Q: The target is a GNAT family N-acetyltransferase from Actinomycetes, with this sequence: MSAPTVTRLVEADWRAFAALRLRALDDTLGTEDRQYREELAFTASQWRRRLRAHTQFALLDGEDLVGLIGAQRQTVETVYLYSLWLEPQVRGRGLGHDLVSAAVDWACTQGARVVTLRVESGNAAARGIYRRLGFDVVAGEPATDDAAHESAPREITMSRSLG

The starting design is a 71-residue minibinder: GRIPAEVWYKDLNGEWPLVSAFVDRDDPETYIEAILKSPDVDMTEEEVRETVADPENVRVIPRLSAGGLAV

Folding the sequences together gives this model.
Amino acid sequence: MSAPTVTRLVEADWRAFAALRLRALDDTLGTEDRQYREELAFTASQWRRRLRAHTQFALLDGEDLVGLIGAQRQTVETVYLYSLWLEPQVRGRGLGHDLVSAAVDWACTQGARVVTLRVESGNAAARGIYRRLGFDVVAGEPATDDAAHESAPREITMSRSLG
Amino acid sequence: GRIPAEVWYKDLNGEWPLVSAFVDRDDPETYIEAILKSPDVDMTEEEVRETVADPENVRVIPRLSAGGLAV
């Protein structure tokens, strides 16, 4: 059996992308979640438009897509990564690293100087992937007297400079 | 506060263009700002405000963080 590979999705892949994205939202948020329900209602035209506006990479295992990551240029110099997800059965095998690496390589080809992302502070697996790929936590959330209360973000920003 | 999101809005042709921006889901002024800054917008500020005033004409979809989904 061939190892899973990373592929960049194109607009013609919208049907497979939609299924994969909805599977990721279901797995993470459940079918009653507002975001799942809103995206479930997307038309073919809306799915195609998302693929034109954002770059998506998927993990291909045989004929099945089993993981994804999104990338979007935010500024001339910055690419933002989002929605890293793998099917449960392919987790813990280094395949998340392969997806992130493909998105970073793409950002380099686009002339970006920084790749940035947000990650939940409690998601040690994802943070470990990013750390091994050269991302560092961005210091910059101001300390406040009420930081011990619910105003503190659960997400942190990580970034990587591209030389 | 503002989050990275997709703002989908119903234009005058009944189509649903997409703007990717940082917006506050609780502050429609941030949607209006994002739509007006889009190079593809073909609507006046008054038309955009009228559009956004009806929540059926706007969908704001957060981009989930890179570690917000399971790995």

Where do the two meet?

A: The binder's three strands lie against target helix residues, including Gln35, Glu38, Gln46, Arg49 and Arg50, and the nearby Phe42, His54 and Gln72. Its tail, from Arg63 to Val71, runs past the target's Tyr80 and Tyr82, forms backbone hydrogen bonds with Ser83, and reaches the helix bearing Ala125. All structures and binding effects here are predictions from computer models, not measurements. Each round is compared with the reference, the best design so far.

Q: What does P62Q do to the starting design?

A: Predicted binding is essentially unchanged. In the binder's third strand, proline and glutamine both make a backbone hydrogen bond to the target's Gln35. That bond needs no particular side chain, which may explain the tolerance. Pro62 stays.

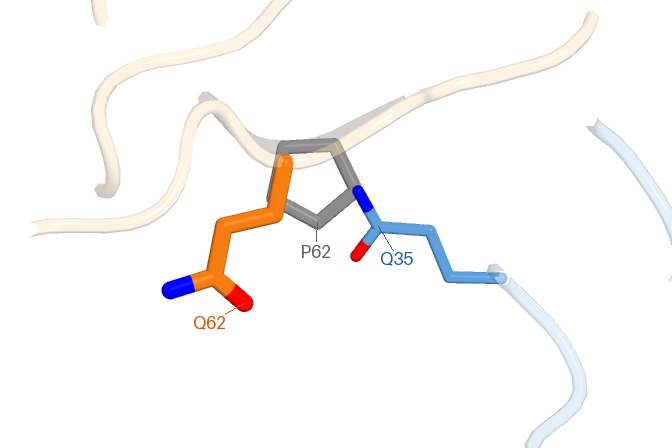
P62Q beside Gln35, with the old side chain in gray, the new one in orange and target residues in blue. The close-ups each come from a single predicted structure, whose polar contacts are dashed; a bond that most other predictions lack is treated as absent in the text.

Q: And L18F, in the second strand?

A: The modelled interface is about as good as before. Leucine lies against the target's Arg49 and Ala53, and the larger phenylalanine also reaches Arg50. The extra contact brings no clear benefit, so the reference keeps leucine.

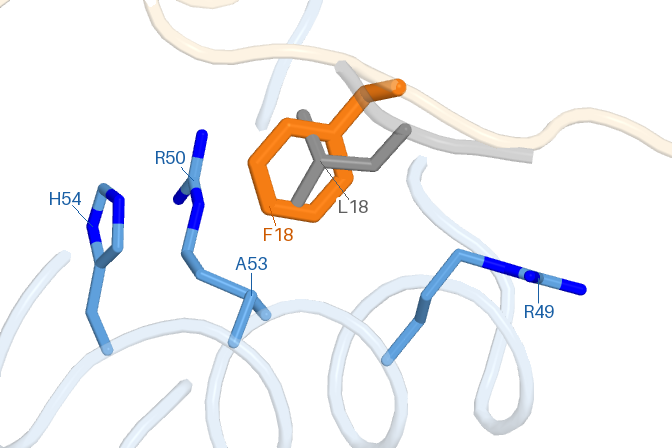
L18F with the target's Arg49, Arg50, Ala53 and His54.

Q: How does A66V fare in the tail?

A: It leaves predicted binding about level. Alanine touches the target's Tyr82, Leu117 and Tyr130, and its backbone hydrogen-bonds to Arg118 and Tyr130. Valine gives up those bonds and sits against Leu84, Val119 and Tyr130, while the binder's Ser65 adds packing with the target's Glu155. Gains and losses may cancel, and the mutation is not kept.

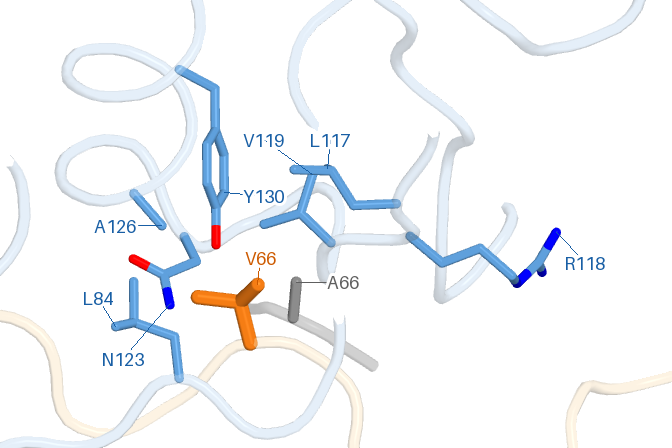
A66V among target residues including Leu84, Leu117, Arg118, Val119 and Tyr130.

Q: What about R63L, where the tail leaves the third strand?

A: Predicted binding is much stronger. Arginine hydrogen-bonds to the target's Gln72 and rests against Tyr80 and Tyr82. Leucine loses the hydrogen bond but nestles among all of these and His54. A nonpolar side chain probably suits this aromatic pocket better than a charged one, which is costly to withdraw from water. Although the binder's Ala66 loses packing with the target's Leu117 and Tyr130, this design becomes the reference.

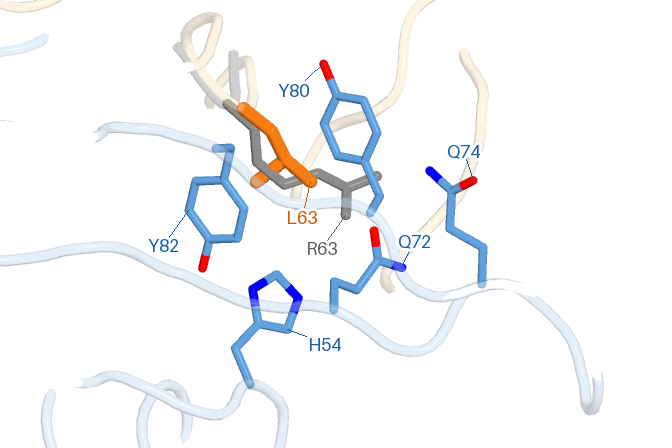
R63L with the target's His54, Gln72, Gln74, Tyr80 and Tyr82.

Q: What happens next door with L64F?

A: The modelled interface deteriorates. Both residues make a backbone hydrogen bond with the target's Ser83, but phenylalanine lacks leucine's contact with Gln35. The rigid ring may be unable to settle where leucine does, and Leu64 remains.

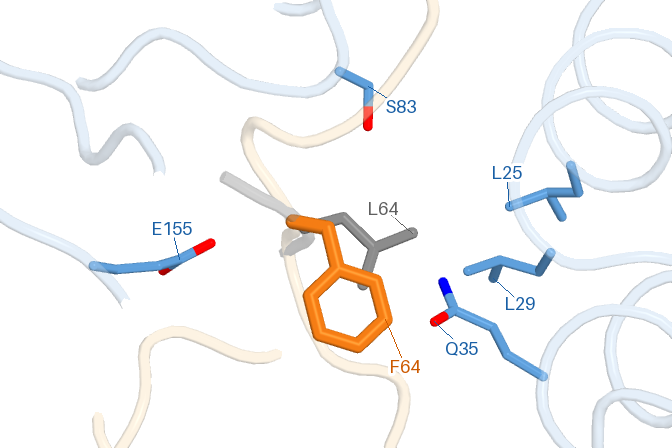
L64F with the target's Leu25, Leu29, Gln35, Ser83 and Glu155.

Q: Farther along the tail, what does L69M give?

A: There is no appreciable change in predicted binding. In this model leucine touches the target's Trp85, while flexible methionine also reaches Ala24, Thr28, Ser83 and Leu84. The binder's Ala70 meets the target's Arg91 too. A broader footprint is not automatically better, and the reference stands.

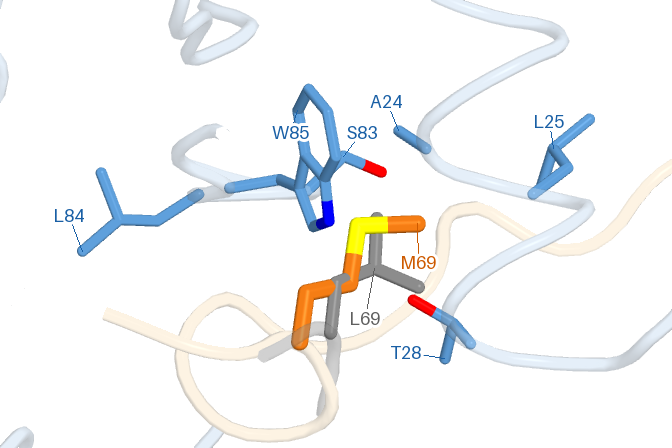
L69M with the target's Ala24, Leu25, Thr28, Ser83, Leu84 and Trp85.

Q: Suppose position 64 takes a charge, with L64D?

A: Predicted binding is weaker. Aspartate touches and hydrogen-bonds to the target's Tyr80, giving up leucine's Gln35 contact and backbone bond to Ser83. The binder's Ile61 also loses the target's Glu38, and Pro62 its bond to Gln35. Since phenylalanine likewise loses Gln35, leucine's fit there may help hold this stretch in place. Leucine is retained.

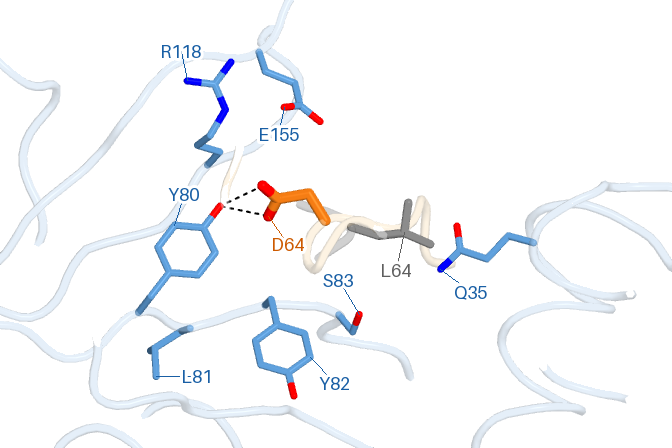
L64D among target residues including Gln35, Tyr80, Tyr82 and Ser83.

Q: Back in the second strand, how does F22E turn out?

A: The modelled interface improves. Phenylalanine rests against the target's Gln74, which glutamate only grazes, and the binder's distant Val71 gains contact with the target's Ile129. These contacts do not clearly explain the result, though a charged group may suit a partly exposed spot better than a hydrophobic ring. F22E joins R63L in the reference.

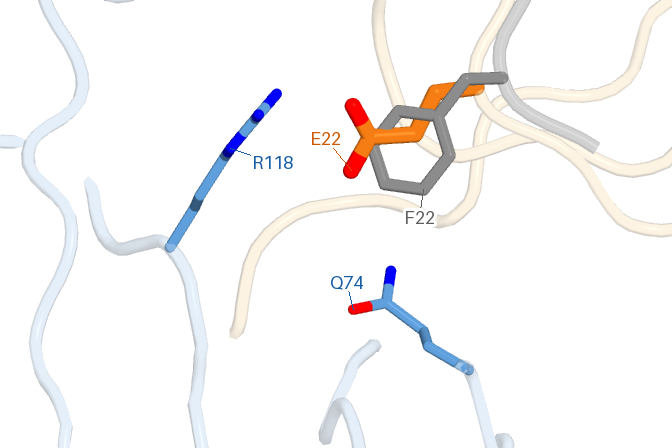
F22E with the target's Gln74 and Arg118.

Q: What does swapping in leucine's isomer, L63I, do?

A: Predicted binding is sharply reduced. Isoleucine keeps the target's Tyr80 and Tyr82 but misses His54. Elsewhere, the binder's Trp16 loses the target's Gln46, while the binder's Ile61, Ser65 and Ala66 gain contacts that fail to compensate. Isoleucine branches closer to the backbone than leucine, so shape seems to matter as well as hydrophobicity. Leu63 stays.

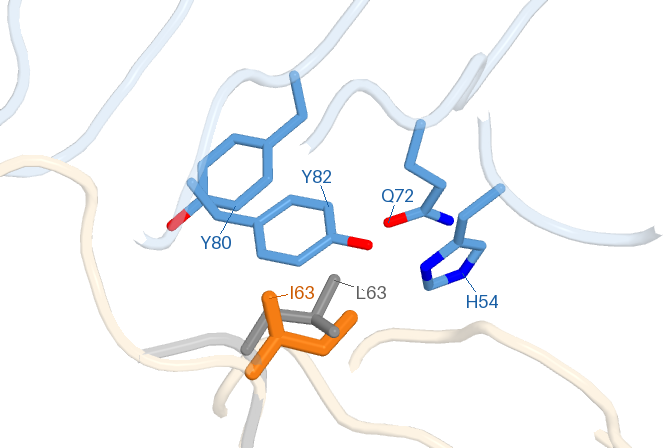
L63I with the target's His54, Gln72, Tyr80 and Tyr82.

Q: And L63S at the same position?

A: Here predicted binding is much weaker. Serine touches the target's Tyr82 but loses His54 and Tyr80, and the binder's Trp16 loses a backbone hydrogen bond to the target's Arg49. A small polar side chain probably leaves the pocket underfilled. The reference is unaltered.

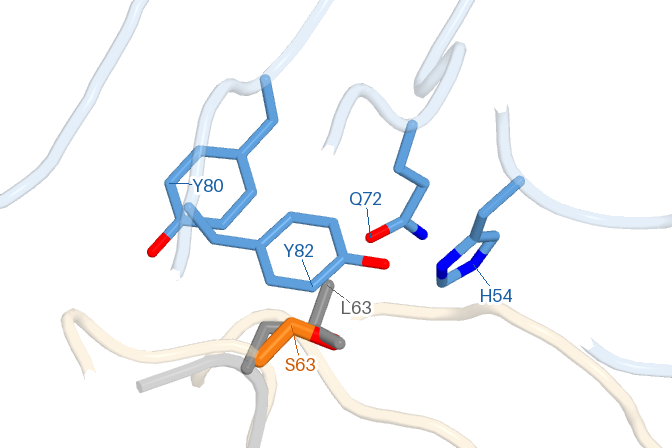
L63S with the target's His54, Gln72, Tyr80 and Tyr82.

Q: What comes of P17M, in the second strand?

A: Predicted binding is improved. Proline hardly reaches the target's Arg49, whereas methionine lies against it. Arginine's hydrocarbon stem offers a plausible surface for a long nonpolar side chain, and replacing proline may also relax the strand. P17M is carried forward with R63L and F22E.

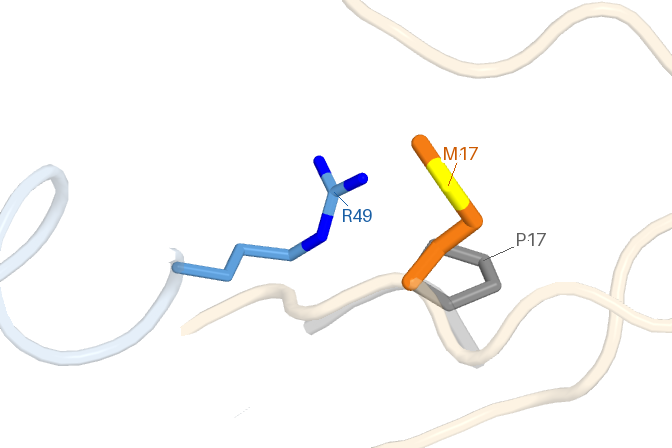
P17M beside the target's Arg49.

Q: With methionine as its neighbour, how does L18F behave?

A: Once again predicted binding is about the same. Leucine here touches the target's Arg49, and phenylalanine adds Arg50 and Ala53. The wider coverage brings no clear gain in either background, so Leu18 remains.

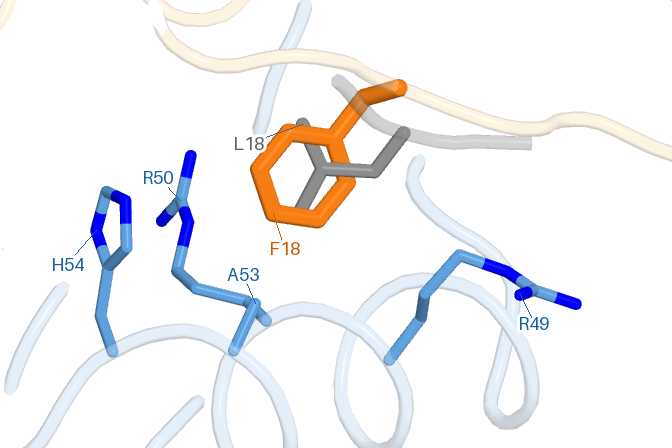
L18F in the updated reference, with the target's Arg49, Arg50, Ala53 and His54.

Q: What about S20D, along the same strand?

A: The modelled interface holds steady. Serine and aspartate both hydrogen-bond to the target's His54 and touch Gln72, with aspartate adding some packing against His54. Either small polar residue appears able to do the job. Serine is kept.

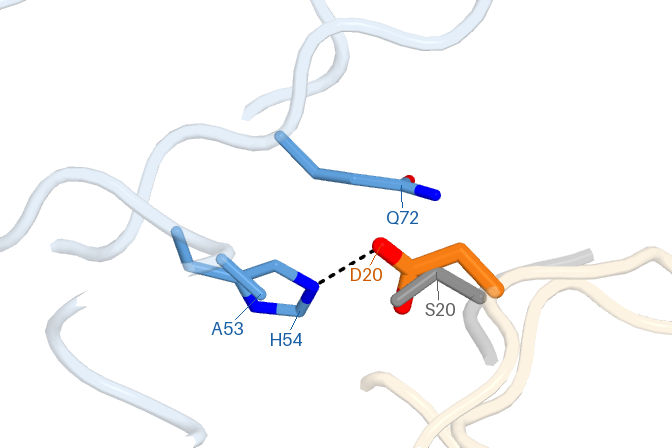
S20D with the target's Ala53, His54 and Gln72.

Q: In the third strand, what is the effect of R59M?

A: Predicted binding hardly moves. Arginine lies against the target's Glu38 without a salt bridge, and methionine keeps that contact and adds Phe42. The positive charge seems dispensable, but replacing it offers no advantage, so Arg59 stays.

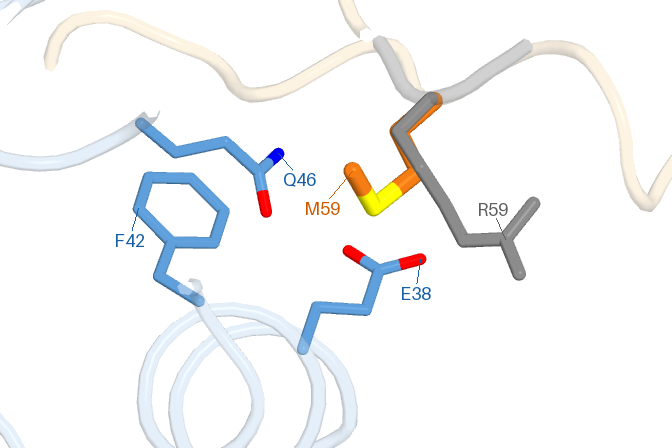
R59M with the target's Glu38, Phe42 and Gln46.

Q: How does L63V compare with the reference?

A: The modelled interface deteriorates greatly. Like isoleucine, valine touches the target's Tyr80 and Tyr82 but falls short of His54. The binder's Ser20 gains a hydrogen bond to the target's Gln72, and Ile61 trades the target's Glu38 for Phe42. Of the residues tried at position 63, only leucine spans His54 and both tyrosines, which probably explains its advantage. It is retained.

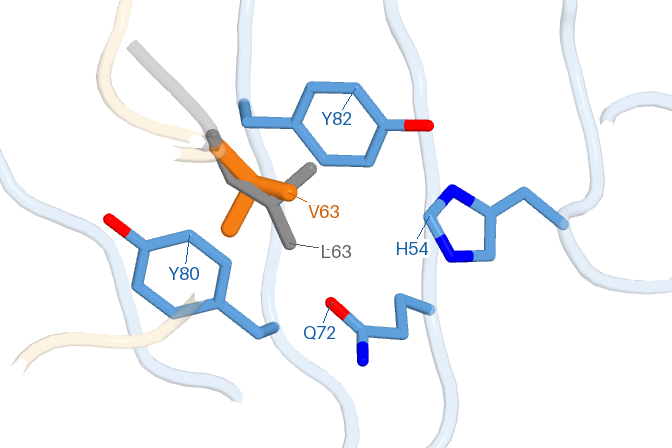
L63V with the target's His54, Gln72, Tyr80 and Tyr82.

Q: And L69I, in the tail?

A: Predicted binding is effectively unchanged. Leucine in the present reference touches the target's Asp27, Thr28, Trp85 and Arg91, while isoleucine lies against Leu84, Ile129 and Tyr130. Such different partners at so little cost suggest that the tail's end has several comparable placements. The mutation is not adopted.

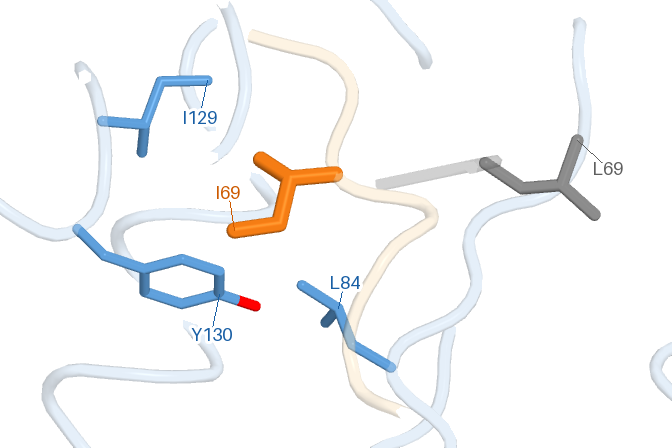
L69I with the target's Leu84, Ile129 and Tyr130, the old binder superimposed on the new pose.

Q: What does L18H do in the second strand?

A: It reduces predicted binding. Histidine touches the target's Arg49 just as leucine does, and the binder's Leu63 even gains a backbone hydrogen bond to the target's Tyr80, so contacts alone do not explain the loss. Since phenylalanine is tolerated, histidine's polarity is a likelier cause than its ring. Leu18 stays.

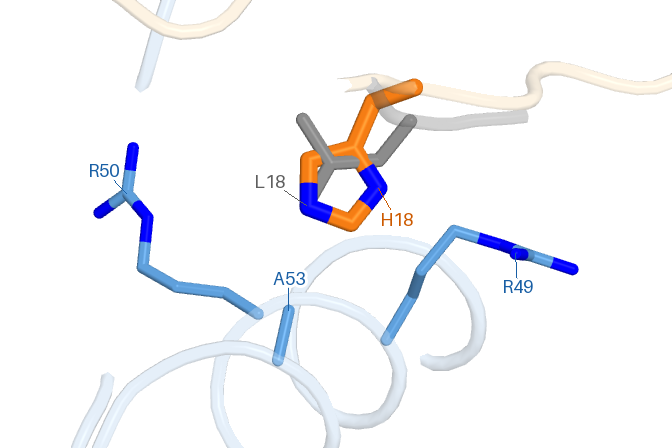
L18H with the target's Arg49, Arg50 and Ala53.

Q: What if L69G removes that tail side chain altogether?

A: Predicted binding stays roughly where it is. Leucine's packing with the target's Asp27, Thr28, Trp85 and Arg91 gives way to a backbone hydrogen bond to Arg91. The binder's Ser65 loses the target's Arg118 and Glu155 but gains a backbone bond with Ser83. As methionine and isoleucine are also neutral, this side chain seems to matter little. The reference stands.

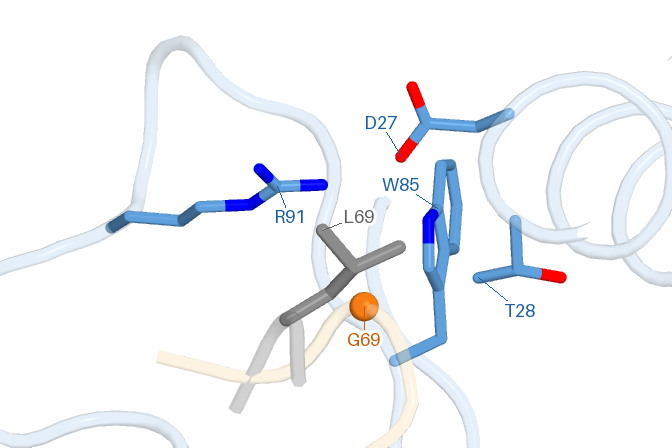
L69G with the target's Asp27, Thr28, Trp85 and Arg91.

Q: And G68H, just before it?

A: The modelled interface neither improves nor deteriorates noticeably. Glycine only brushes the target's Asn123, whereas histidine rests against Thr28, and the binder's Leu69 loses the target's Arg91. This looks like another even exchange in an adaptable tail. Gly68 is kept.

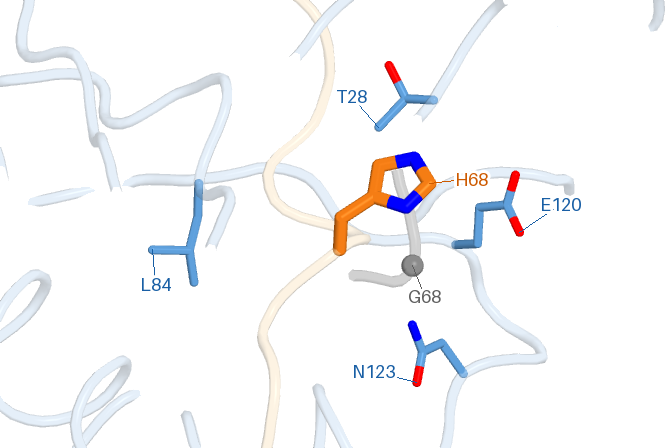
G68H with the target's Thr28, Leu84, Glu120 and Asn123.

Q: Which design comes out best overall?

A: The one carrying P17M, F22E and R63L. Its predicted binding is much stronger than the starting design's, and its interface is modelled with confidence. Its sequence is: GRIPAEVWYKDLNGEWMLVSAEVDRDDPETYIEAILKSPDVDMTEEEVRETVADPENVRVIPLLSAGGLAV

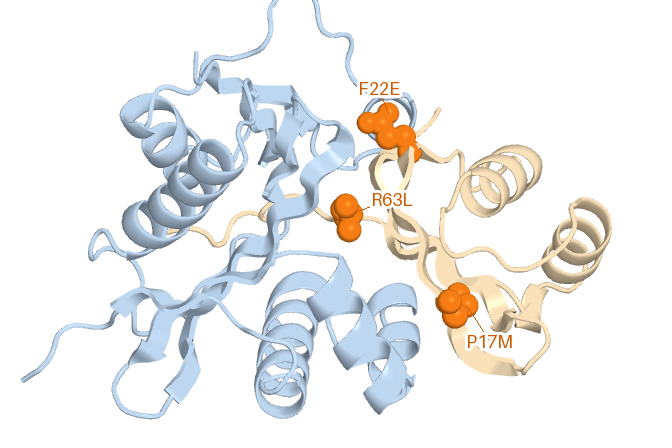
The final complex, with the target in pale blue, the binder in pale orange and the side chains that differ from the start as orange spheres.

Q: So what does this target want from a binder?

A: Above all, the predictions favor leucine at binder position 63, among the target's His54, Tyr80 and Tyr82. They also favor leucine at 64, against the target's Gln35 and with its backbone bonded to Ser83. Beside the target's Arg49 they favor nonpolar side chains: methionine at 17, and leucine or phenylalanine at 18. Glutamate is preferred to phenylalanine at 22, for uncertain reasons, and either serine or aspartate at 20 can hydrogen-bond to the target's His54.

The binder's Glu6 forms a salt bridge with the target's Arg50, Trp8 and Trp16 lie against the target's Gln46, and Ile61 meets its Gln35 and Glu38. These support the modelled interface, though no round tests them. Binder positions 59, 62, 66, 68 and 69 tolerate the mutations tried, and extra contacts there bring no predicted gain. The predictions argue against arginine, serine, valine or isoleucine at 63, phenylalanine or aspartate at 64, histidine at 18 and proline at 17.